User: The surface this binder covers is a mostly helical patch, with adjoining loops, on a DUF6630 family protein from Metabacillus fastidiosus. The binder is a 94-residue minibinder.

Target: MDLYSKIIKEKIFSVKEAEEAFDYLNDNYYVAYIDWKLDFEDVVYNLNLLLHKLGYEQLELRDNDDLLGEEAIEYIAKYINNENWECISIDVDTDGLYIGIVNLRHIEELEKAVEQLGYKLYRY

Starting binder: MTLEEKLRKVEQLEREFMAAARAPQNADMDDVIRQFREFLRQVGVSESDPDAAEGLGLAEGAKTGDNQAVISALYGVVYSLAKIRKALQRALRQ

Structure prediction before any mutation:
Amino acid sequence: MDLYSKIIKEKIFSVKEAEEAFDYLNDNYYVAYIDWKLDFEDVVYNLNLLLHKLGYEQLELRDNDDLLGEEAIEYIAKYINNENWECISIDVDTDGLYIGIVNLRHIEELEKAVEQLGYKLYRY
Amino acid sequence: MTLEEKLRKVEQLEREFMAAARAPQNADMDDVIRQFREFLRQVGVSESDPDAAEGLGLAEGAKTGDNQAVISALYGVVYSLAKIRKALQRALRQ
Repeated sequence: MDLYSKIIKEKIFSVKEAEEAFDYLNDNYYVAYIDWKLDFEDVVYNLNLLLHKLGYEQLELRDNDDLLGEEAIEYIAKYINNENWECISIDVDTDGLYIGIVNLRHIEELEKAVEQLGYKLYRY
Repeated sequence: MTLEEKLRKVEQLEREFMAAARAPQNADMDDVIRQFREFLRQVGVSESDPDAAEGLGLAEGAKTGDNQAVISALYGVVYSLAKIRKALQRALRQ
């Protein structure tokens, strides 16, 4: 059971408890918090921290000041996704999204756990 | 330094060191170490802090390393900086 599934399966039933769990994941580079107005360059920067943590190649993308927040994530995910892992986000009813890069064999378990908390996992 | 000044400084260093990681052949690792140590002193974080110590160790090794060693060192330092930034952001919300 990976860290995502463990935290979510412990059935954290308050918004504060869920936020503390996602803050832990964010502080340790398992996810990145992307505000809805975060510009493209900063979204790339945050995703590169996750990619480096995983030992993957960093992104070298031209800046695109028209793409913010989730729109930037959706565009960038095309450069991250492959047959082994996929960029996802988790909406915990805030002004942003927690983005992770997850092995495909775990996505269905993670999506179920997130849904049991009443939140939504988006795939890109 | 105020909390706001510390926050602006850490964000500046994150941008500067990530730019260096994109052009590691041009990185001056002595300057990176100097700036990082000075910042740790300014914010009251010990060089013995596990994240700071890891970043410093990687940066010292990268002085005689290849571009990949430089990139790894810069990310190690940035991980410490980003954690400090998140702590500063939490402190400002209180």

How do they meet?

Reply: Every structure and outcome here is computed, and none is measured. From binder helix 1, E14 hydrogen-bonds to target Y45 and M18 rests against it. From helix 4, Y75, V78, Y79 and A82 together cover target Y29, Y45, L49, H52 and Q58, while K86 and R90 reach target N26 and D27. Each design is built from and compared with the reference, the best design so far.

User: What do M18F and I71Q together do to affinity?

Reply: Predicted affinity falls sharply. In the reference, binder M18 lies against target Y45 and binder I71 grazes target Q58. With a rigid ring at 18 and a polar amide at 71, the binder cannot be placed reliably, and neither edit can be singled out.

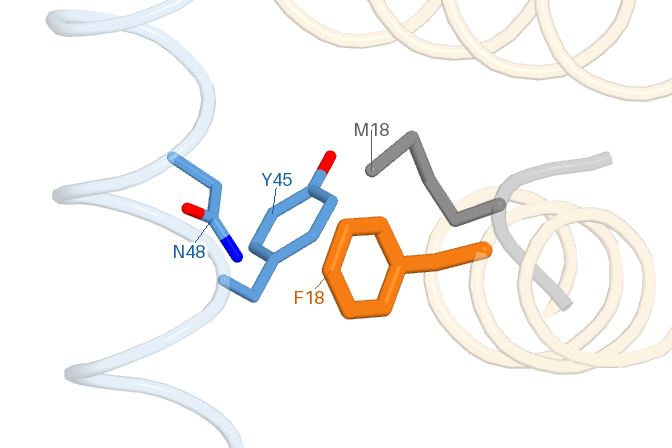
M18F beside target Y45 and N48, with the old side chain gray, the new one orange and target residues blue. Throughout, dashed lines are the polar contacts of just the one model drawn; the description keeps to bonds found in a majority of the models.

User: Does binding survive Y79I intact?

Reply: No, it is predicted to weaken. Binder Y79 touches target Y29, L49 and H52 and hydrogen-bonds to the backbone of L49 and K53. Isoleucine only leans on L49 and K53. Contacts appear elsewhere, but apparently cannot make up for the ring and its hydroxyl.

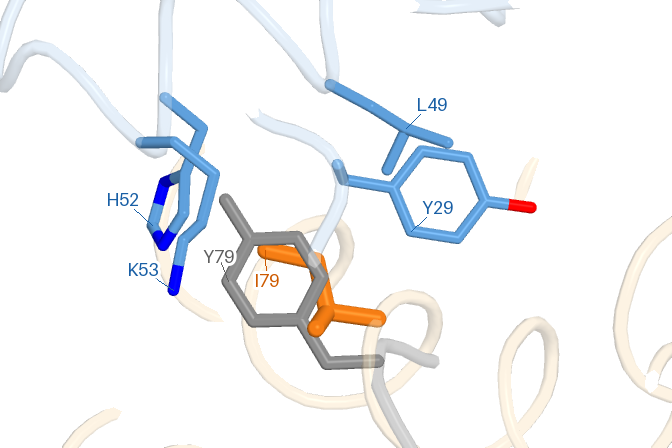
Y79I among target Y29, L49, H52 and K53.

User: Will the target be bound less tightly after E14Q?

Reply: Yes, much less tightly in the prediction. Binder E14 hydrogen-bonds to target Y45, whereas the glutamine design finds no dependable placement. The side chains are similar in size, so the charge probably matters, perhaps by making a stronger acceptor for the tyrosine hydroxyl.

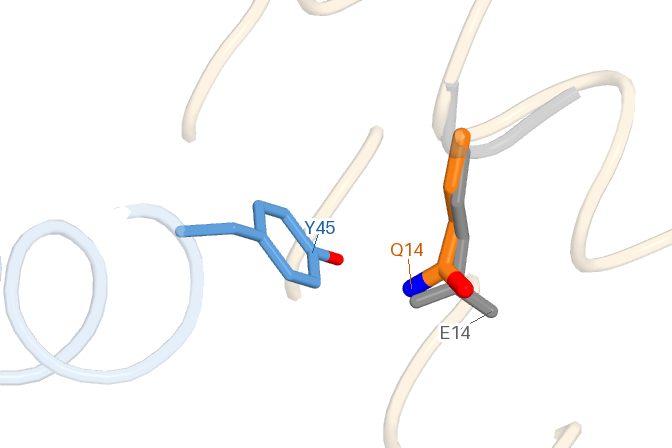
E14Q near target Y45, with the variant laid onto the earlier pose.

User: Is the binder worse than the reference after Q68R?

Reply: No, it is predicted to bind far better, and becomes the reference. Binder Q68, in helix 4, has no lasting contact, while arginine just reaches target E57 and E60. Attraction to this acidic loop is a plausible reason. Binder R22 also settles against target E41, and binder I71 against target E60.

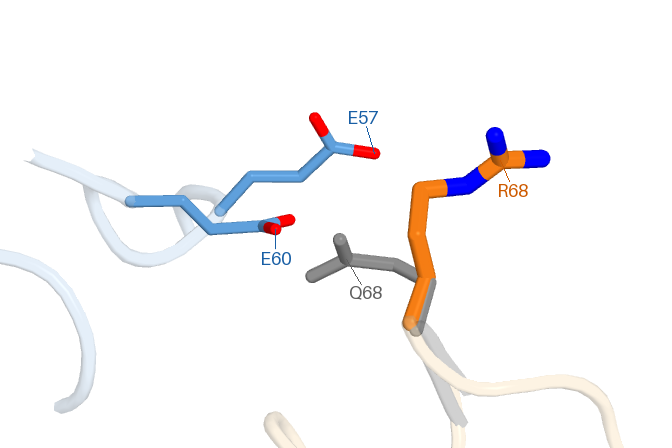
Q68R near target E57 and E60, with the old binder laid onto the new pose.

User: How does E54D affect affinity?

Reply: Computed affinity rises, and the edit is carried forward. This helix 3 residue only brushes target H52, before and after. Aspartate keeps the charge on a shorter side chain, but the contacts do not explain the gain.

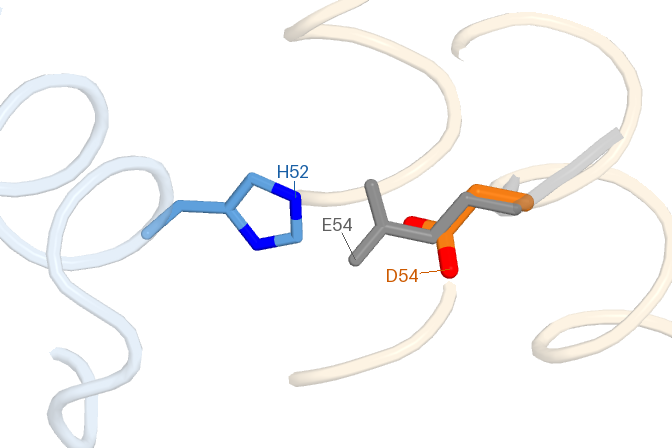
E54D beside target H52.

User: Does binding hold up after R22M and K86F?

Reply: No, modelled binding weakens greatly. Binder R22, in helix 1, forms a salt bridge with target E41 that methionine cannot make. Binder K86 hydrogen-bonds to target N26, whereas phenylalanine merely lies against target N26 and Y29. The binder also shifts, and its Y75 loses a hydrogen bond to target N48. Either edit could be responsible.

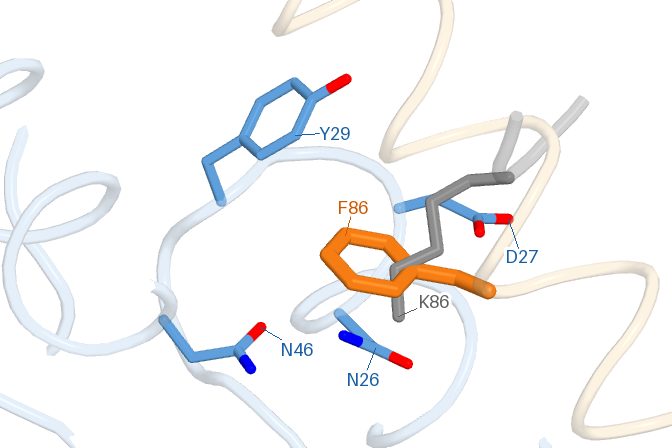
K86F among target N26, D27, Y29 and N46.

User: Is the target held less tightly after F39Y and V78L?

Reply: No, more tightly by prediction, and both edits enter the reference. Binder position 39, in helix 2, makes no stable target contact either way. Position 78 stays against target Y45, where the larger leucine may fit more snugly, and binder E14, R68 and I71 gain packing. The two edits' shares cannot be separated.

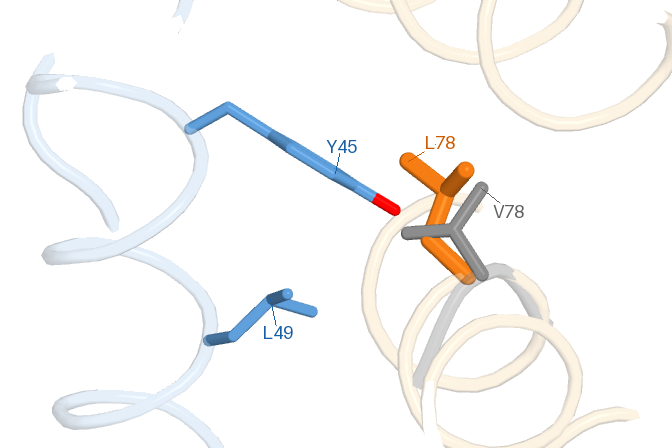
V78L beside target Y45 and L49.

User: Does D54M make a worse binder than the reference?

Reply: Yes, it is expected to bind worse. Methionine gives up the aspartate's faint contact with target H52, and binder K86 comes away from target D27. A short acidic side chain seems preferred, though so light a contact says little about why.

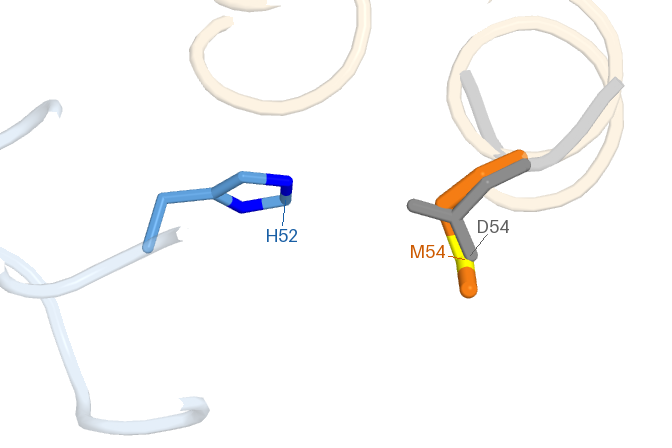
D54M near target H52.

User: What is the effect of R68T with Y75E on affinity?

Reply: Predicted affinity drops steeply, leaving no trustworthy arrangement of the complex. In the reference, binder R68 forms a salt bridge with target E57, and binder Y75 nestles among target Y45, N48, L49 and Q58. The edits remove a positive charge and replace a ring with a carboxylate, either of which could hurt on this acidic surface.

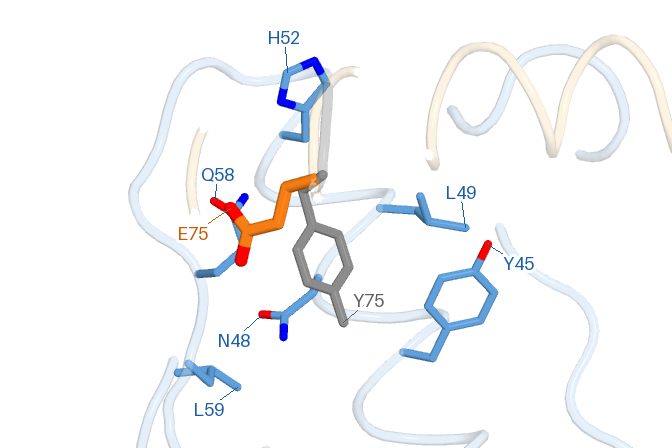
Y75E among target Y45, N48, L49, H52 and Q58, with the variant laid onto the earlier pose.

User: Does binding come through E11K intact?

Reply: No, it weakens greatly in the prediction. Neither side chain at this helix 1 position keeps contact with the target. Yet binder R68 loses its salt bridge to target E57, while binder R15 gains one to target D39. The charge reversal appears to act indirectly, by a route the contacts leave unclear.

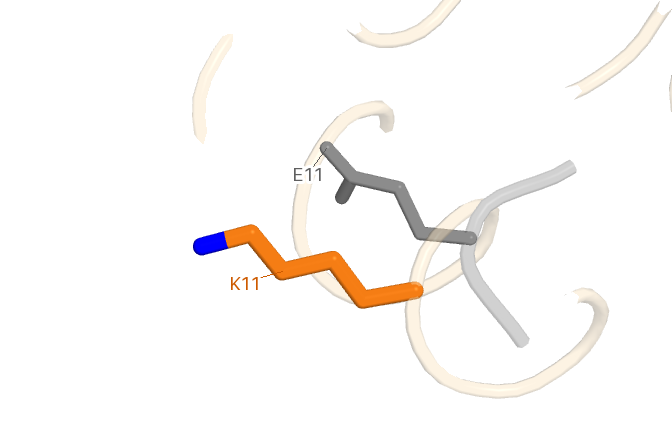
E11K, with no target residue close enough to be drawn.

User: Will K86R loosen the hold on the target?

Reply: Yes, the predicted hold is looser. Like lysine, arginine hydrogen-bonds to target N26 and touches target D27 and Y29, so the contacts do not account for the loss. Its broader tip may fit less comfortably.

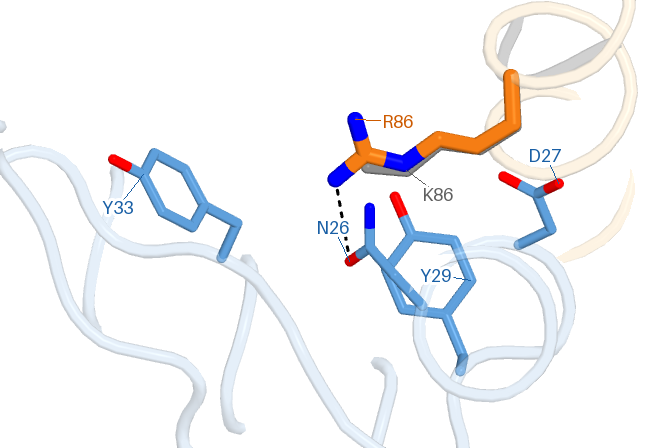
K86R among target N26, D27, Y29 and Y33.

User: Is the Y75W design worse than the reference?

Reply: Yes, it is predicted to bind far worse. Tryptophan still meets target Y45, N48, L49 and Q58, but loses the hydrogen bond to N48. The salt bridge from binder R15 to target D42 also disappears, as does packing by binder R22 and R68, suggesting that the larger ring unsettles the wider interface.

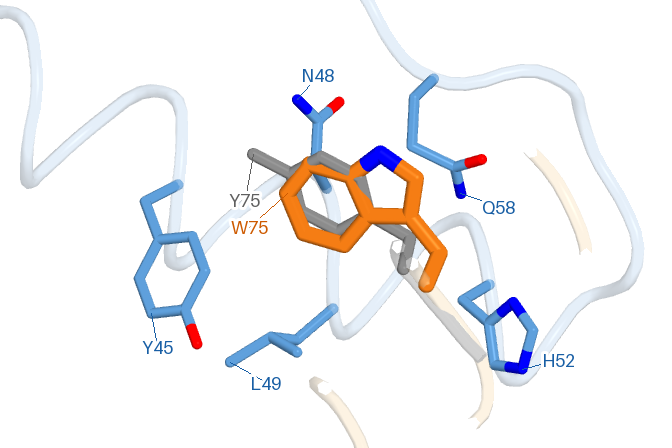
Y75W among target Y45, N48, L49, H52 and Q58.

User: How does affinity respond to M18A?

Reply: Predicted affinity shows no discernible change, and the reference keeps M18. Alanine still touches target Y45 but no longer reaches target E41. Binder R15 loses its bridge to target D42, while binder A82 gains contact with target L49. Methionine's length seems dispensable.

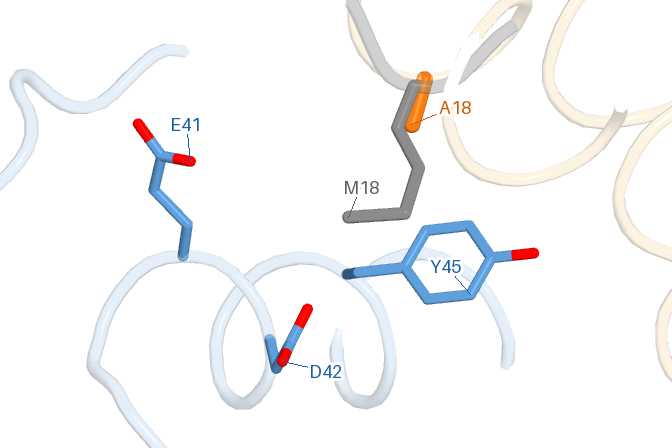
M18A near target E41, D42 and Y45.

User: Does binding withstand R68L and K86W?

Reply: No, computed binding is much weaker. Leucine loses the salt bridge to target E57. Tryptophan spreads over target N26, Y29 and A32 but lacks lysine's hydrogen bond to N26. Both replace a positive charge with a hydrophobic group near acidic residues, so both may contribute.

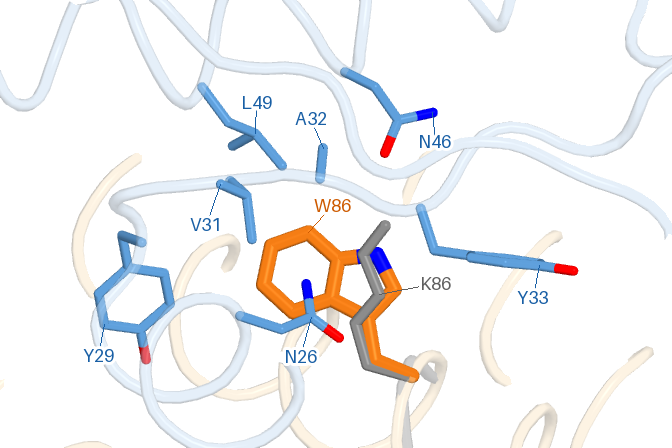
K86W near target N26, Y29, A32 and Y33, with the old binder laid onto the new pose.

User: Is the target bound less tightly with K86N?

Reply: Yes, far less tightly, as modelled. Asparagine keeps a hydrogen bond to target N26 but loses contact with target D27 and Y29, and binder R22 parts from target E41. That hydrogen bond alone seems insufficient without lysine's reach and charge.

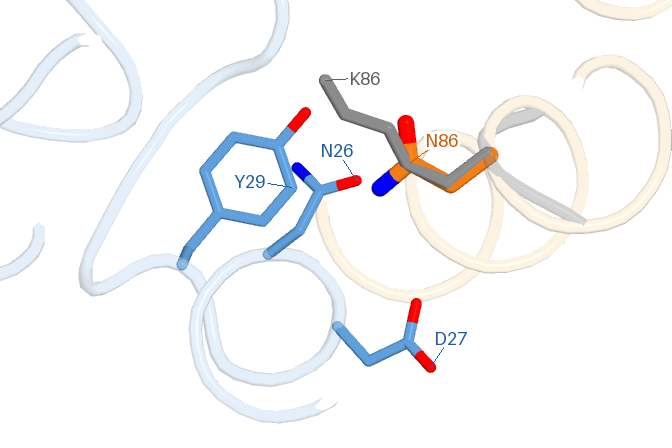
K86N near target N26, D27 and Y29, with the old binder laid onto the new pose.

User: Does Y75E alone leave the binder worse than the reference?

Reply: Yes, predicted binding is far worse, with no reliable placement. Glutamate probably cannot replace the ring against target Y45 and L49, and burying its charge would be costly. This edit is therefore damaging even without R68T.

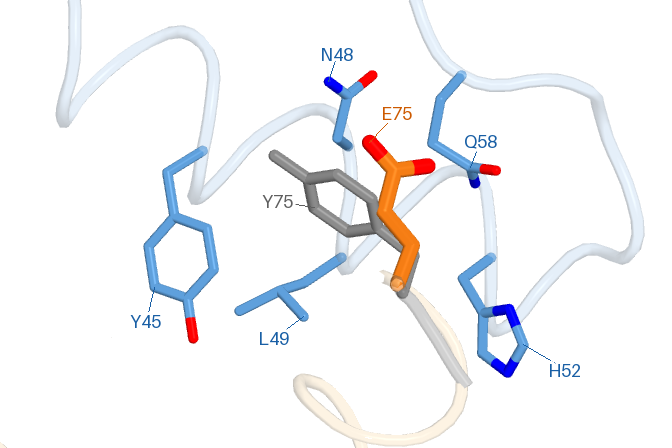
Y75E among target Y45, N48, L49, H52 and Q58, with the variant laid onto the earlier pose.

User: Which design is best overall?

Reply: The one carrying F39Y, E54D, Q68R and V78L. It is predicted to bind far better than the start, with a confidently modelled interface.

Final binder: MTLEEKLRKVEQLEREFMAAARAPQNADMDDVIRQFREYLRQVGVSESDPDAADGLGLAEGAKTGDNRAVISALYGVLYSLAKIRKALQRALRQ

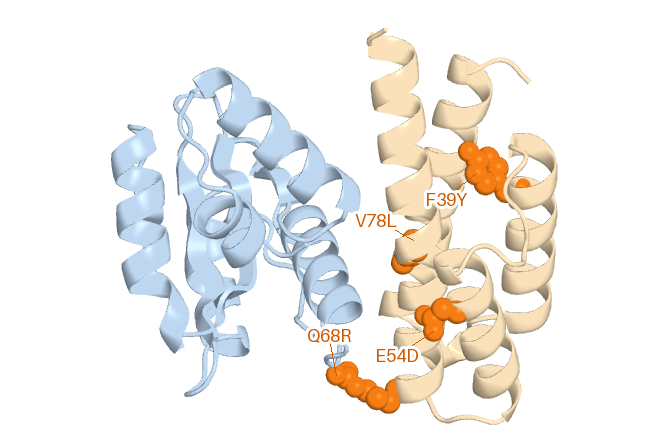
The whole final complex, with the target pale blue, the binder pale orange and side chains that differ from the start as orange spheres.

User: What does this target want from a binder?

Reply: The predictions favor two central tyrosines on binder helix 4, each combining packing with hydrogen bonding: Y75 against target Y45, N48 and L49, and Y79 against target Y29, L49, H52 and K53. They also favor binder E14 facing target Y45, aspartate at binder position 54, and binder L78, which appears only together with Y39.

Around that center, they favor long, positive side chains. Binder R68 pairs with target E57, and lysine is preferred at binder position 86, even over arginine, beside target N26 and D27. Binder R15, R22 and R90 add salt bridges to target D42, E41 and the D23 and D27 pair, respectively, though none is edited alone.

On the binder, position 18 tolerates alanine. The predictions argue against glutamate or tryptophan at 75, isoleucine at 79, neutralizing E14, methionine at 54, replacing K86, and reversing the charge of E11, even though it makes no lasting contact with the target.